Sequence changes in a minibinder against an Anopheles protein kinase domain-containing protein

Target sequence: MDDLLQAGHVVKERWKVLKKIGGGGFGEIYEGQDLITREQVALKVESARQPKQVLKMEVAVLKKLQGKEHICRFIGCGRNDRFNYVVMQLQGKNLAELRRSQARGAFSLSTTLRIGLQILKSIESIHSVGFLHRDIKPSNFAIGRLPLTSRRIYMLDFGLARQYTTGTGEVRCPRAAAGFRGTVR

Starting binder sequence: KFSEEEKKEIRRILRKFERLLYGLSEILYNLDDDDENIEEKIKKLILIDEELKILKKYFEDKIEELDN

Predicted structure:
Amino acid sequence: MDDLLQAGHVVKERWKVLKKIGGGGFGEIYEGQDLITREQVALKVESARQPKQVLKMEVAVLKKLQGKEHICRFIGCGRNDRFNYVVMQLQGKNLAELRRSQARGAFSLSTTLRIGLQILKSIESIHSVGFLHRDIKPSNFAIGRLPLTSRRIYMLDFGLARQYTTGTGEVRCPRAAAGFRGTVR
Amino acid sequence: KFSEEEKKEIRRILRKFERLLYGLSEILYNLDDDDENIEEKIKKLILIDEELKILKKYFEDKIEELDN
């Protein structure tokens, strides 16, 4: 099987690929290093030739969510004749991995409540910008990599997100529609 | 920290949360702009969103109890 990138490959003369850290679905995920900032990054890539491409949506949603708690920082994106890519802040283990690493294969009640609240806040954030994530599951949330963010959870993978609108072009999300109720009459 | 009765309540609420997330995912997975049931699905999404807000407040209160 042909990986789109190899260790040592430098994307756009800036992001050096270190290793593959995920794959499946519609693309591949790599850990890399930003050669300008020296920061570790995540690179999501998808073949330019595959029939179903999702990174354009991923970039659009991620950009709209910048500044929200629980959202990775957007760093850059681009395309060439082989692949499309997006570069973002690298995070740690996802919740499925983290849960399995617990002594009993389960989070404590306290940890579950704290995770639940952050998941709820993440959903609220993406809905507030008019999008539906459509793939809420433990593997799409990850803890931070740094000591300061080690208890913070980040929502991932907006490739299947969908803008929700009514047949009249109004925002279908009740929260956004509620904010414009005076204008809808 | 929490009594056994409180733990039972919290576990019940967490199961409700899981069911709401499952319901949300199922509705959203099948959501299509030309779906003849689109208005019914929008109503269900609104109800689920309201329930998620109630759960958010509940989790906030319980976490506050843990921290104090």

Every structure here is predicted, and every statement about binding is computed from those structures rather than measured.

Round 1. I38L/K53N alters binder helix 2, where I38 rests on target R172 and K53 has no lasting partner. Adding these changes should make little difference to predicted binding, so the starting design remains the baseline. The pose shifts, L38 meets target P174, N53 stays free, and binder D32 loses its salt bridge to target R162. Leucine seems merely to trade one contact for another.

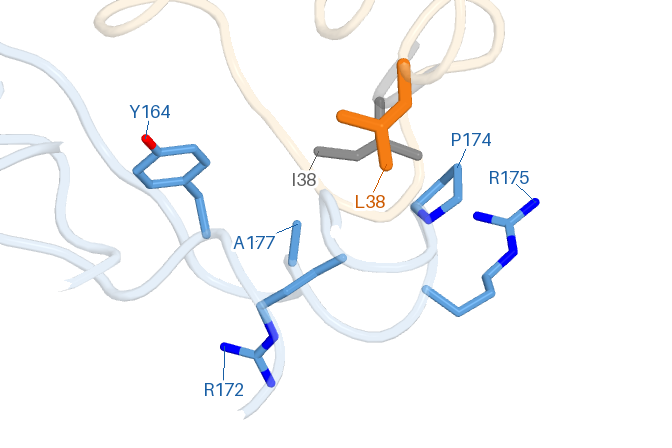
I38L near target R172 and P174, with the old side chain gray, the new one orange and target residues blue. These views use one predicted model apiece and draw its polar contacts as dashes; the description keeps to bonds found in a majority of the models.

Round 2. F2H/F59Y replaces two binder phenylalanines: F2 in the opening loop touches target L113, and F59 in helix 2 covers target L113, G116, L117 and L120. The variant is predicted to bind far less avidly than the baseline and is dropped. No reliable pose emerges. Added polarity may suit this leucine-rich surface poorly, though neither change is tested alone.

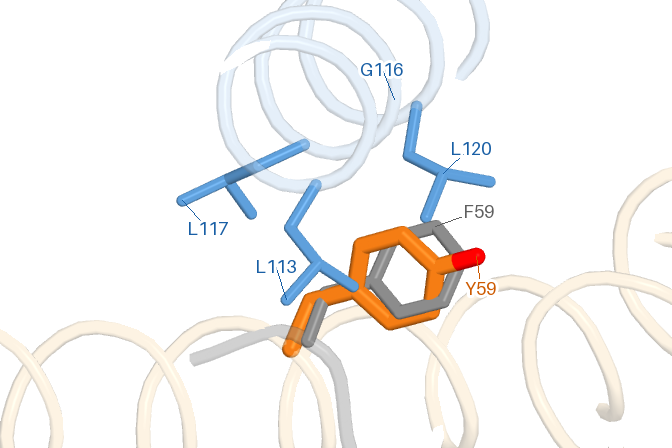
F59Y with target L113, G116, L117 and L120.

Round 3. S25N/Y29R falls in binder helix 1, where S25 grazes target I136 and Y29 grazes target R134. Bearing these substitutions, the binder is predicted to bind much more strongly and becomes the baseline. In a shifted pose, N25 lies against target I136 and hydrogen-bonds to its backbone, while R29 has no steady partner. Binder I42 and L45 gain target F180 and Y164, respectively. Asparagine plausibly reaches a backbone that serine cannot, but the gain belongs to the pair.

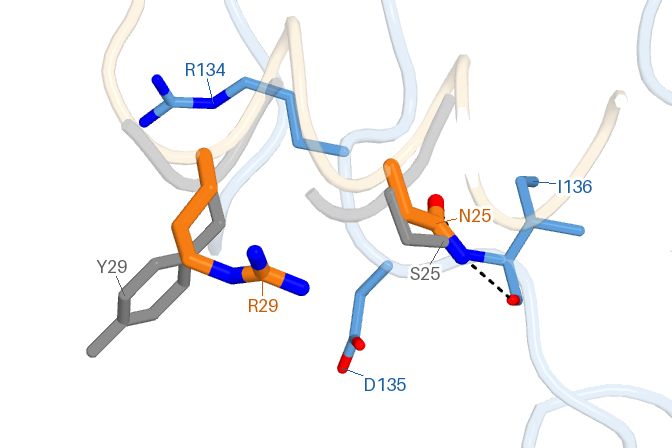
S25N/Y29R with target R134, D135 and I136.

Round 4. L14M/K62L changes binder L14, against target T112 from helix 1, and K62, which brushes target L113 from helix 2. Once both are made, binding is expected to decrease sharply, and the baseline stays. M14 keeps T112 and L62 settles on L113, while binder L45 loses target Y164. These contacts do not explain so large a drop.

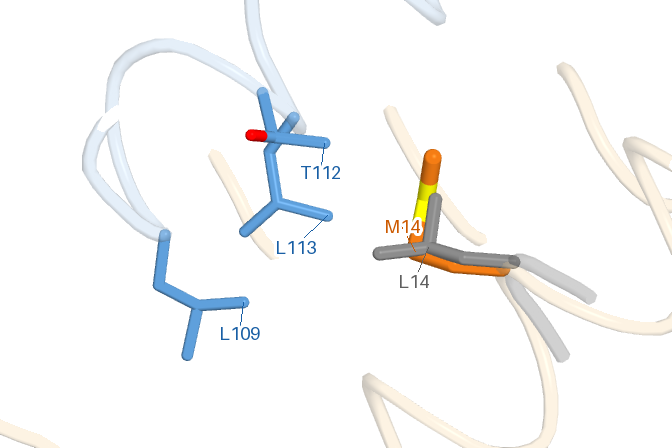
L14M with target L109, T112 and L113.

Round 5. I10N/L45M replaces binder I10 in helix 1, touching target L109 and L113, and L45 in helix 2, touching target Y164. If this goes ahead, the baseline is predicted to remain much the better binder, so it is retained. N10 keeps L109 and hydrogen-bonds to the target F107 backbone, and M45 adds target H127 and L132. The pose shifts, however, separating binder N25 from target I136 and binder K7 from L109, which may outweigh the local gains.

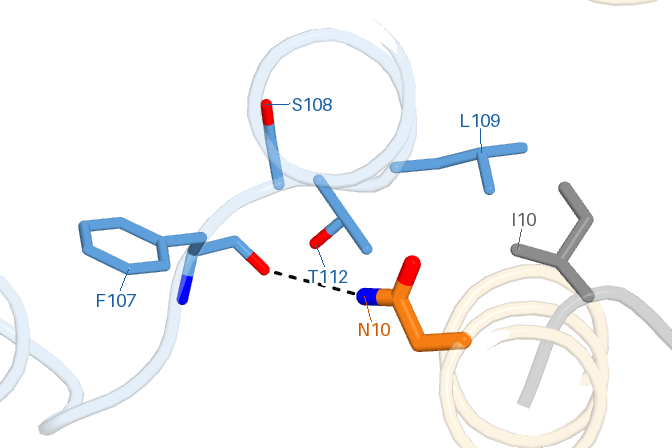
I10N with target F107, S108, L109 and T112, the old binder laid onto the new pose.

Round 6. I27T/L55I involves binder I27 in helix 1, with no regular contact, and L55 in helix 2, just reaching target L120. The mutant's predicted classification is affinity-enhancing, and it becomes the baseline. Neither new side chain gains a partner. Elsewhere, binder N25 and K56 meet target D135 and L117, respectively, and binder L45 leaves target Y164. The benefit may be indirect, as the contacts offer no clear cause.

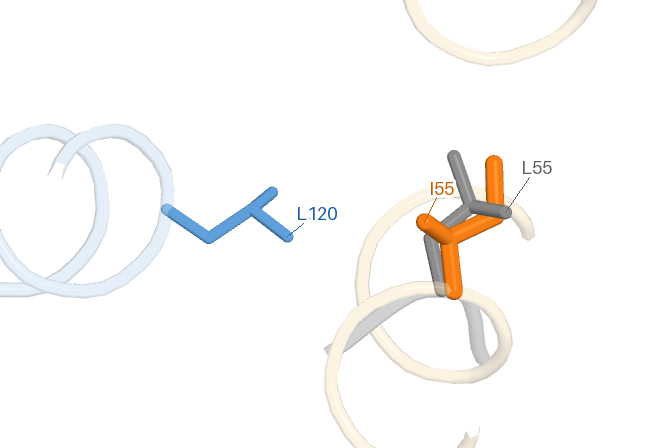
L55I with target L120.

Round 7. N37D/I38Y changes binder N37, a loop residue without a steady partner, and I38 in helix 2, now skimming target C173 and A176. Adding the pair is expected to make binding tighter, and it is carried forward. D37 stays free, while Y38 rests on target P174 and hydrogen-bonds to the target R172 backbone. Binder I42 and L45 both gain target Y164. Tyrosine's hydroxyl may supply what leucine lacked in round 1, although D37 could also contribute.

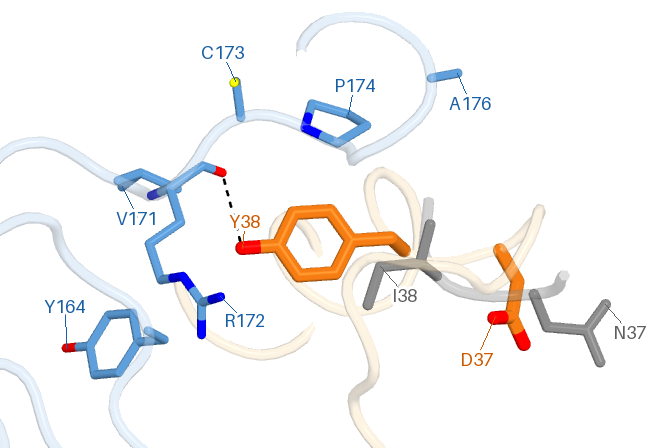
N37D/I38Y with target Y164, R172, C173, P174 and A176.

Round 8. L24A/D67N alters binder L24, lying against target I123 and H127 from helix 1, and D67, salt-bridged to target R114 from helix 2. The variant is predicted to bind less avidly than the baseline and is set aside. A24 no longer holds the target, N67 keeps only a hydrogen bond to R114, and binder N25 and R29 lose contacts along target R134 to I136. Reduced nonpolar bulk and the missing charge are both plausible costs.

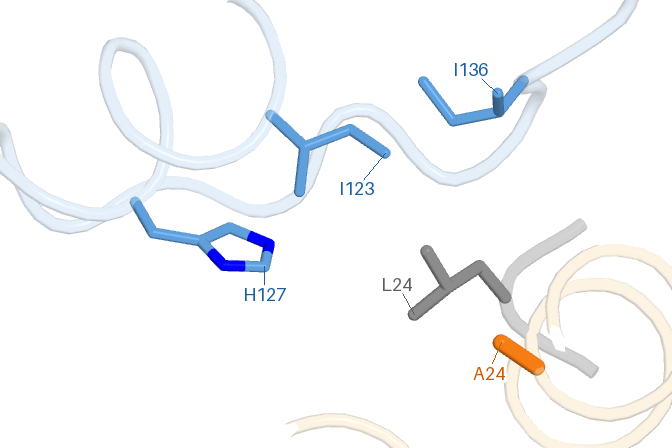
L24A with target I123, H127 and I136.

Round 9. I10S/F17L shrinks two residues of binder helix 1: I10, on target L109 and L113, and F17, on target G116, I119 and L120. Bearing these substitutions, the binder is modelled to bind with roughly unchanged strength, and the baseline stands. S10 retains only L109 and L17 only L120. Neighbors may compensate, since binder F2 gains target L109 and S110, and binder L14 gains target L113.

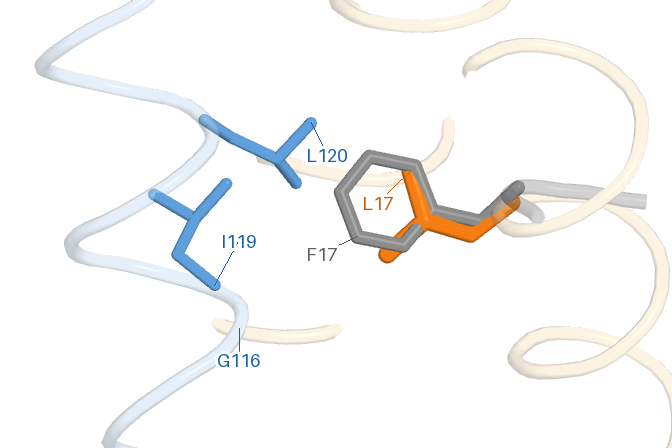
F17L with target G116, I119 and L120.

Round 10. K44Q/L52F sits in binder helix 2, where K44 has no stable contact and L52 touches target L120. With this variant, binding is expected to stay level with the baseline, which is kept. Q44 remains free and F52 adds target I123. As the pose moves, binder I55 gains L120, but binder L21 loses target I136 and binder N25 loses target D135. Gains and losses appear to cancel.

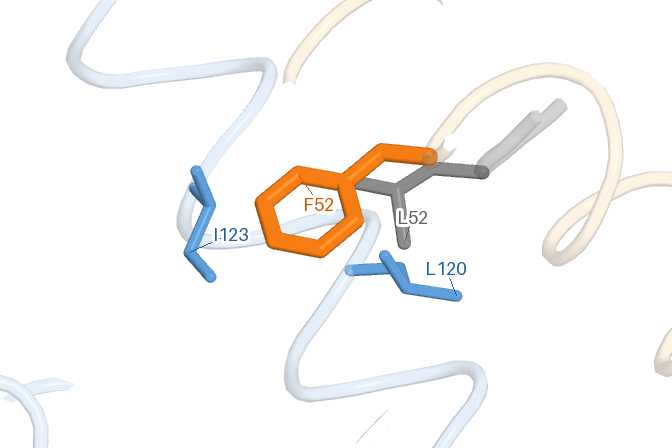
L52F with target L120 and I123.

Round 11. F17W/L28E returns to binder helix 1, with F17 over target G116, I119 and L120, and L28 against target L132. If it goes ahead, the baseline is expected to be matched as a binder, so nothing is adopted. W17 covers the same patch. E28 keeps L132 and hydrogen-bonds to target H127 and the R134 backbone. Binder R29 gains a salt bridge to target D135, while binder L21 loses target I136. The new polar bonds may only repay the cost of shedding water.

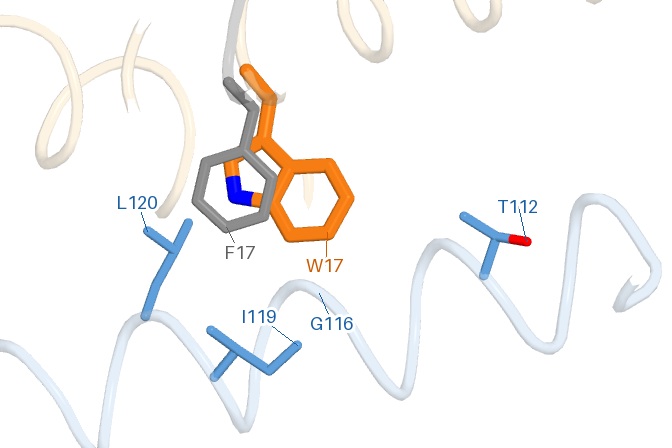
F17W with target T112, G116, I119 and L120.

Round 12. S3T/I13V changes binder S3 in the opening loop and I13 in helix 1, neither in regular contact with the target. The computed classification is affinity-neutral, and the baseline is unchanged. T3 and V13 also find no partner, which probably explains why these conservative swaps matter little.

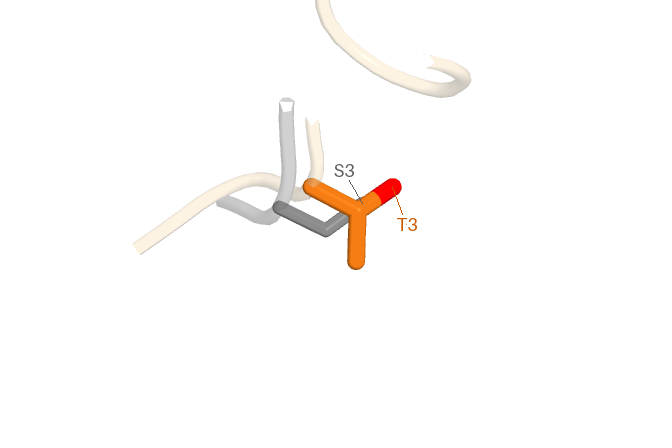
S3T, with no target residue close enough to be drawn.

Round 13. D33Y/L52Y replaces binder D33, a loop residue currently without a partner, and L52 in helix 2, on target L120. Adding the two tyrosines is predicted to make binding weaker, and they are discarded. Y33 meets target R172 and Y52 spans target L120 and I123, but binder F2 loses target L113 and binder I42 loses target Y164. Phenylalanine made the same contacts at position 52 in round 10, so the extra hydroxyl or the loop change may be responsible.

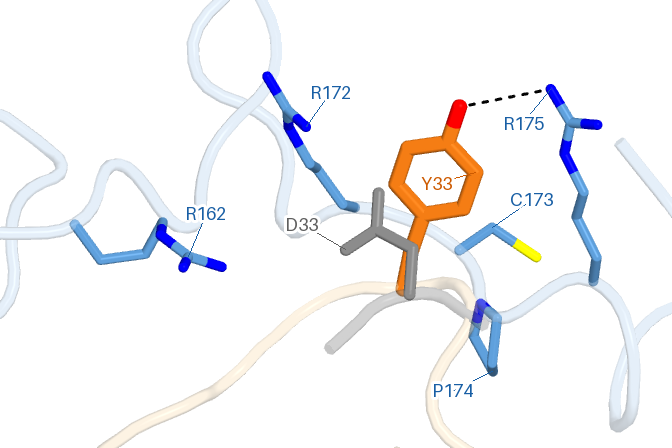
D33Y with target R162, R172 and P174.

Round 14. N25K/I63W alters binder N25 in helix 1, hydrogen-bonded to the backbone of target D135 and I136, and I63 in helix 2, nestled among target L113, R114 and L117. The variant is expected to bind far less avidly than the baseline, which stays. The variant's placement is too uncertain to assign contacts. Lysine may fail to reproduce the amide's bonds, and tryptophan may crowd the space that isoleucine fills.

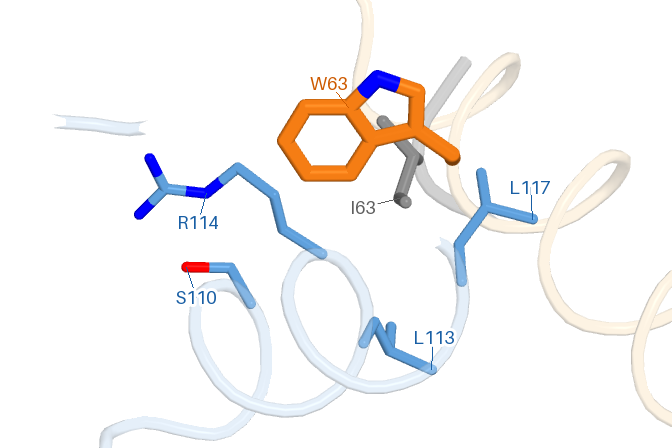
I63W with target S110, L113, R114 and L117.

Round 15. L21F/L45F enlarges binder L21 in helix 1, on target I136, and L45 in helix 2, on target L132 and Y164. Bearing both rings, the binder is predicted to bind about as strongly as before, and the baseline holds. F21 adds target I119 and I123, and F45 adds target H127. Binder F17 and L24 lose those same partners, so the rings seem to redistribute packing more than extend it.

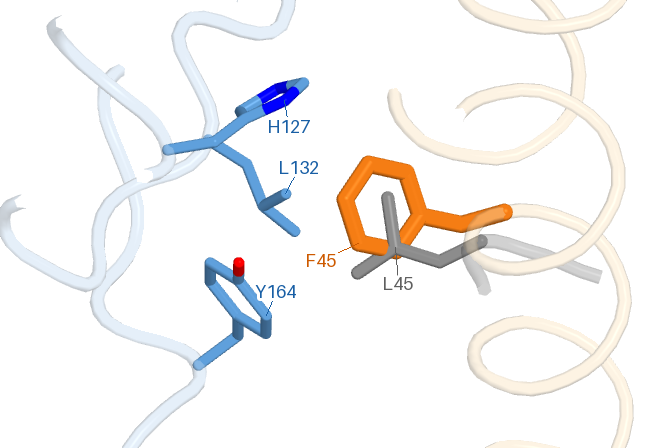
L45F with target H127, L132 and Y164.

Round 16. F2Y/D49H changes binder F2 in the opening loop, against target L113, and D49 in helix 2, hydrogen-bonded to target H127. Once both are made, binding is expected to decrease, and neither is kept. Y2 still touches L113, but H49 only brushes H127. Binder L24 also loses H127, and binder I42 and L45 lose target Y164. Removing the carboxylate may loosen this region, though a cost from Y2 cannot be excluded.

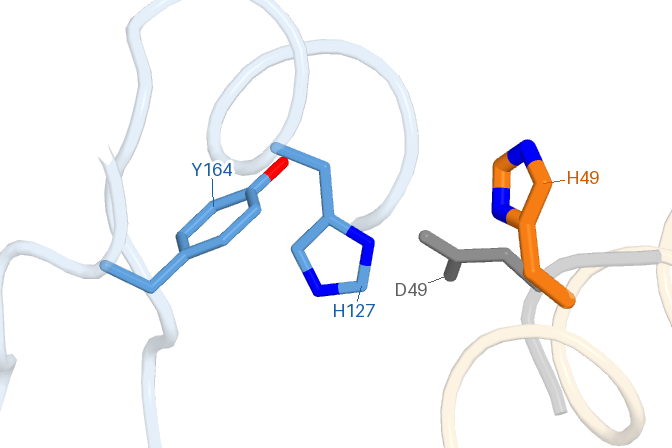
D49H with target H127 and Y164.

Round 17. D34K/K56D reverses the charges of binder D34, a loop residue with no steady contact, and K56 in helix 2, salt-bridged to target E124. If this goes ahead, the baseline is predicted to be the better binder, so it remains. D56 touches target L120 and pairs with target K121, but sits near the like charge of E124. The pose shifts and binder N25 loses its hydrogen bond to target D135. Repulsion is a plausible cause, although K34 is not tested separately.

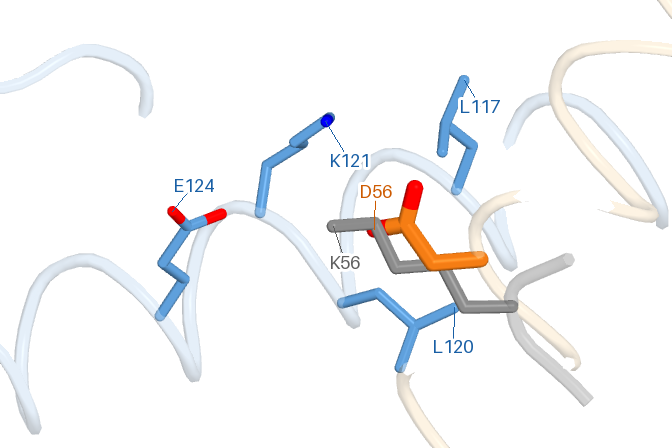
K56D with target L117, L120, K121 and E124.

Round 18. L28F/R29H lies in binder helix 1, where L28 touches target L132 and R29 hydrogen-bonds with target R134. The mutant's predicted classification is affinity-neutral, and it is not carried forward. F28 keeps L132, and both new residues bond to R134 through their own backbones. Such bonds need no particular side chain, which may explain the tolerance.

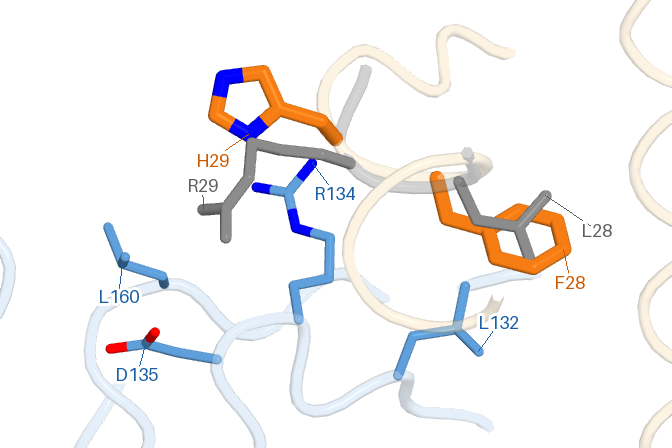
L28F/R29H with target L132, R134, D135 and L160.

The best design overall carries S25N/I27T/Y29R/N37D/I38Y/L55I, from rounds 3, 6 and 7. It is predicted to bind far better than the start, with a confidently modelled interface.

Final binder sequence: KFSEEEKKEIRRILRKFERLLYGLNETLRNLDDDDEDYEEKIKKLILIDEELKIIKKYFEDKIEELDN

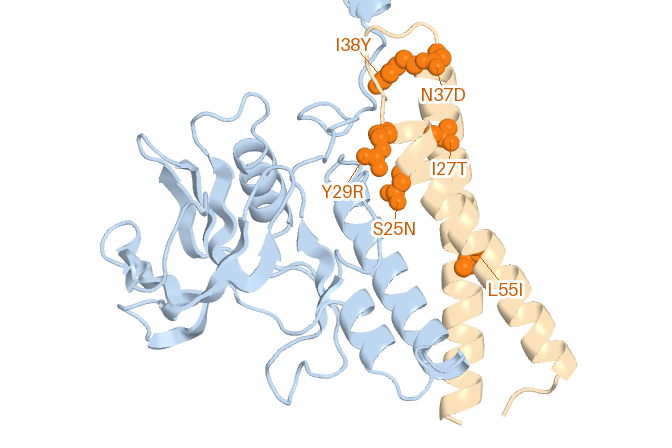
The final complex, with the target pale blue, the binder pale orange and side chains that differ from the start as orange spheres.

The predictions favor nonpolar side chains along the target's helical face from L109 to I123, supplied by binder F2, L14, F17, L24, L52, F59 and I63. Beside these, they favor complementary charges: positive at binder position 56 for target E124, and negative at 67 for target R114. The target's loops appear to suit side chains that hydrogen-bond to backbone, namely binder N25 for target D135 and I136, and binder Y38 for target R172, with its ring on P174. Binder D49 provides an acceptor for target H127. Because changes come in pairs, each single-position preference is an inference.

The predictions disfavor pairs that put more polar rings at binder positions 2, 52 or 59, shrink L24, remove the acids at 49 or 67, place an acid at 56, or introduce lysine at 25 with tryptophan at 63. L14M/K62L and I10N/L45M also fare very poorly despite making new contacts. Positions 17, 21 and 28 tolerate the alternatives tried without a predicted gain, so added bulk or extra contacts alone do not appear to make a better binder.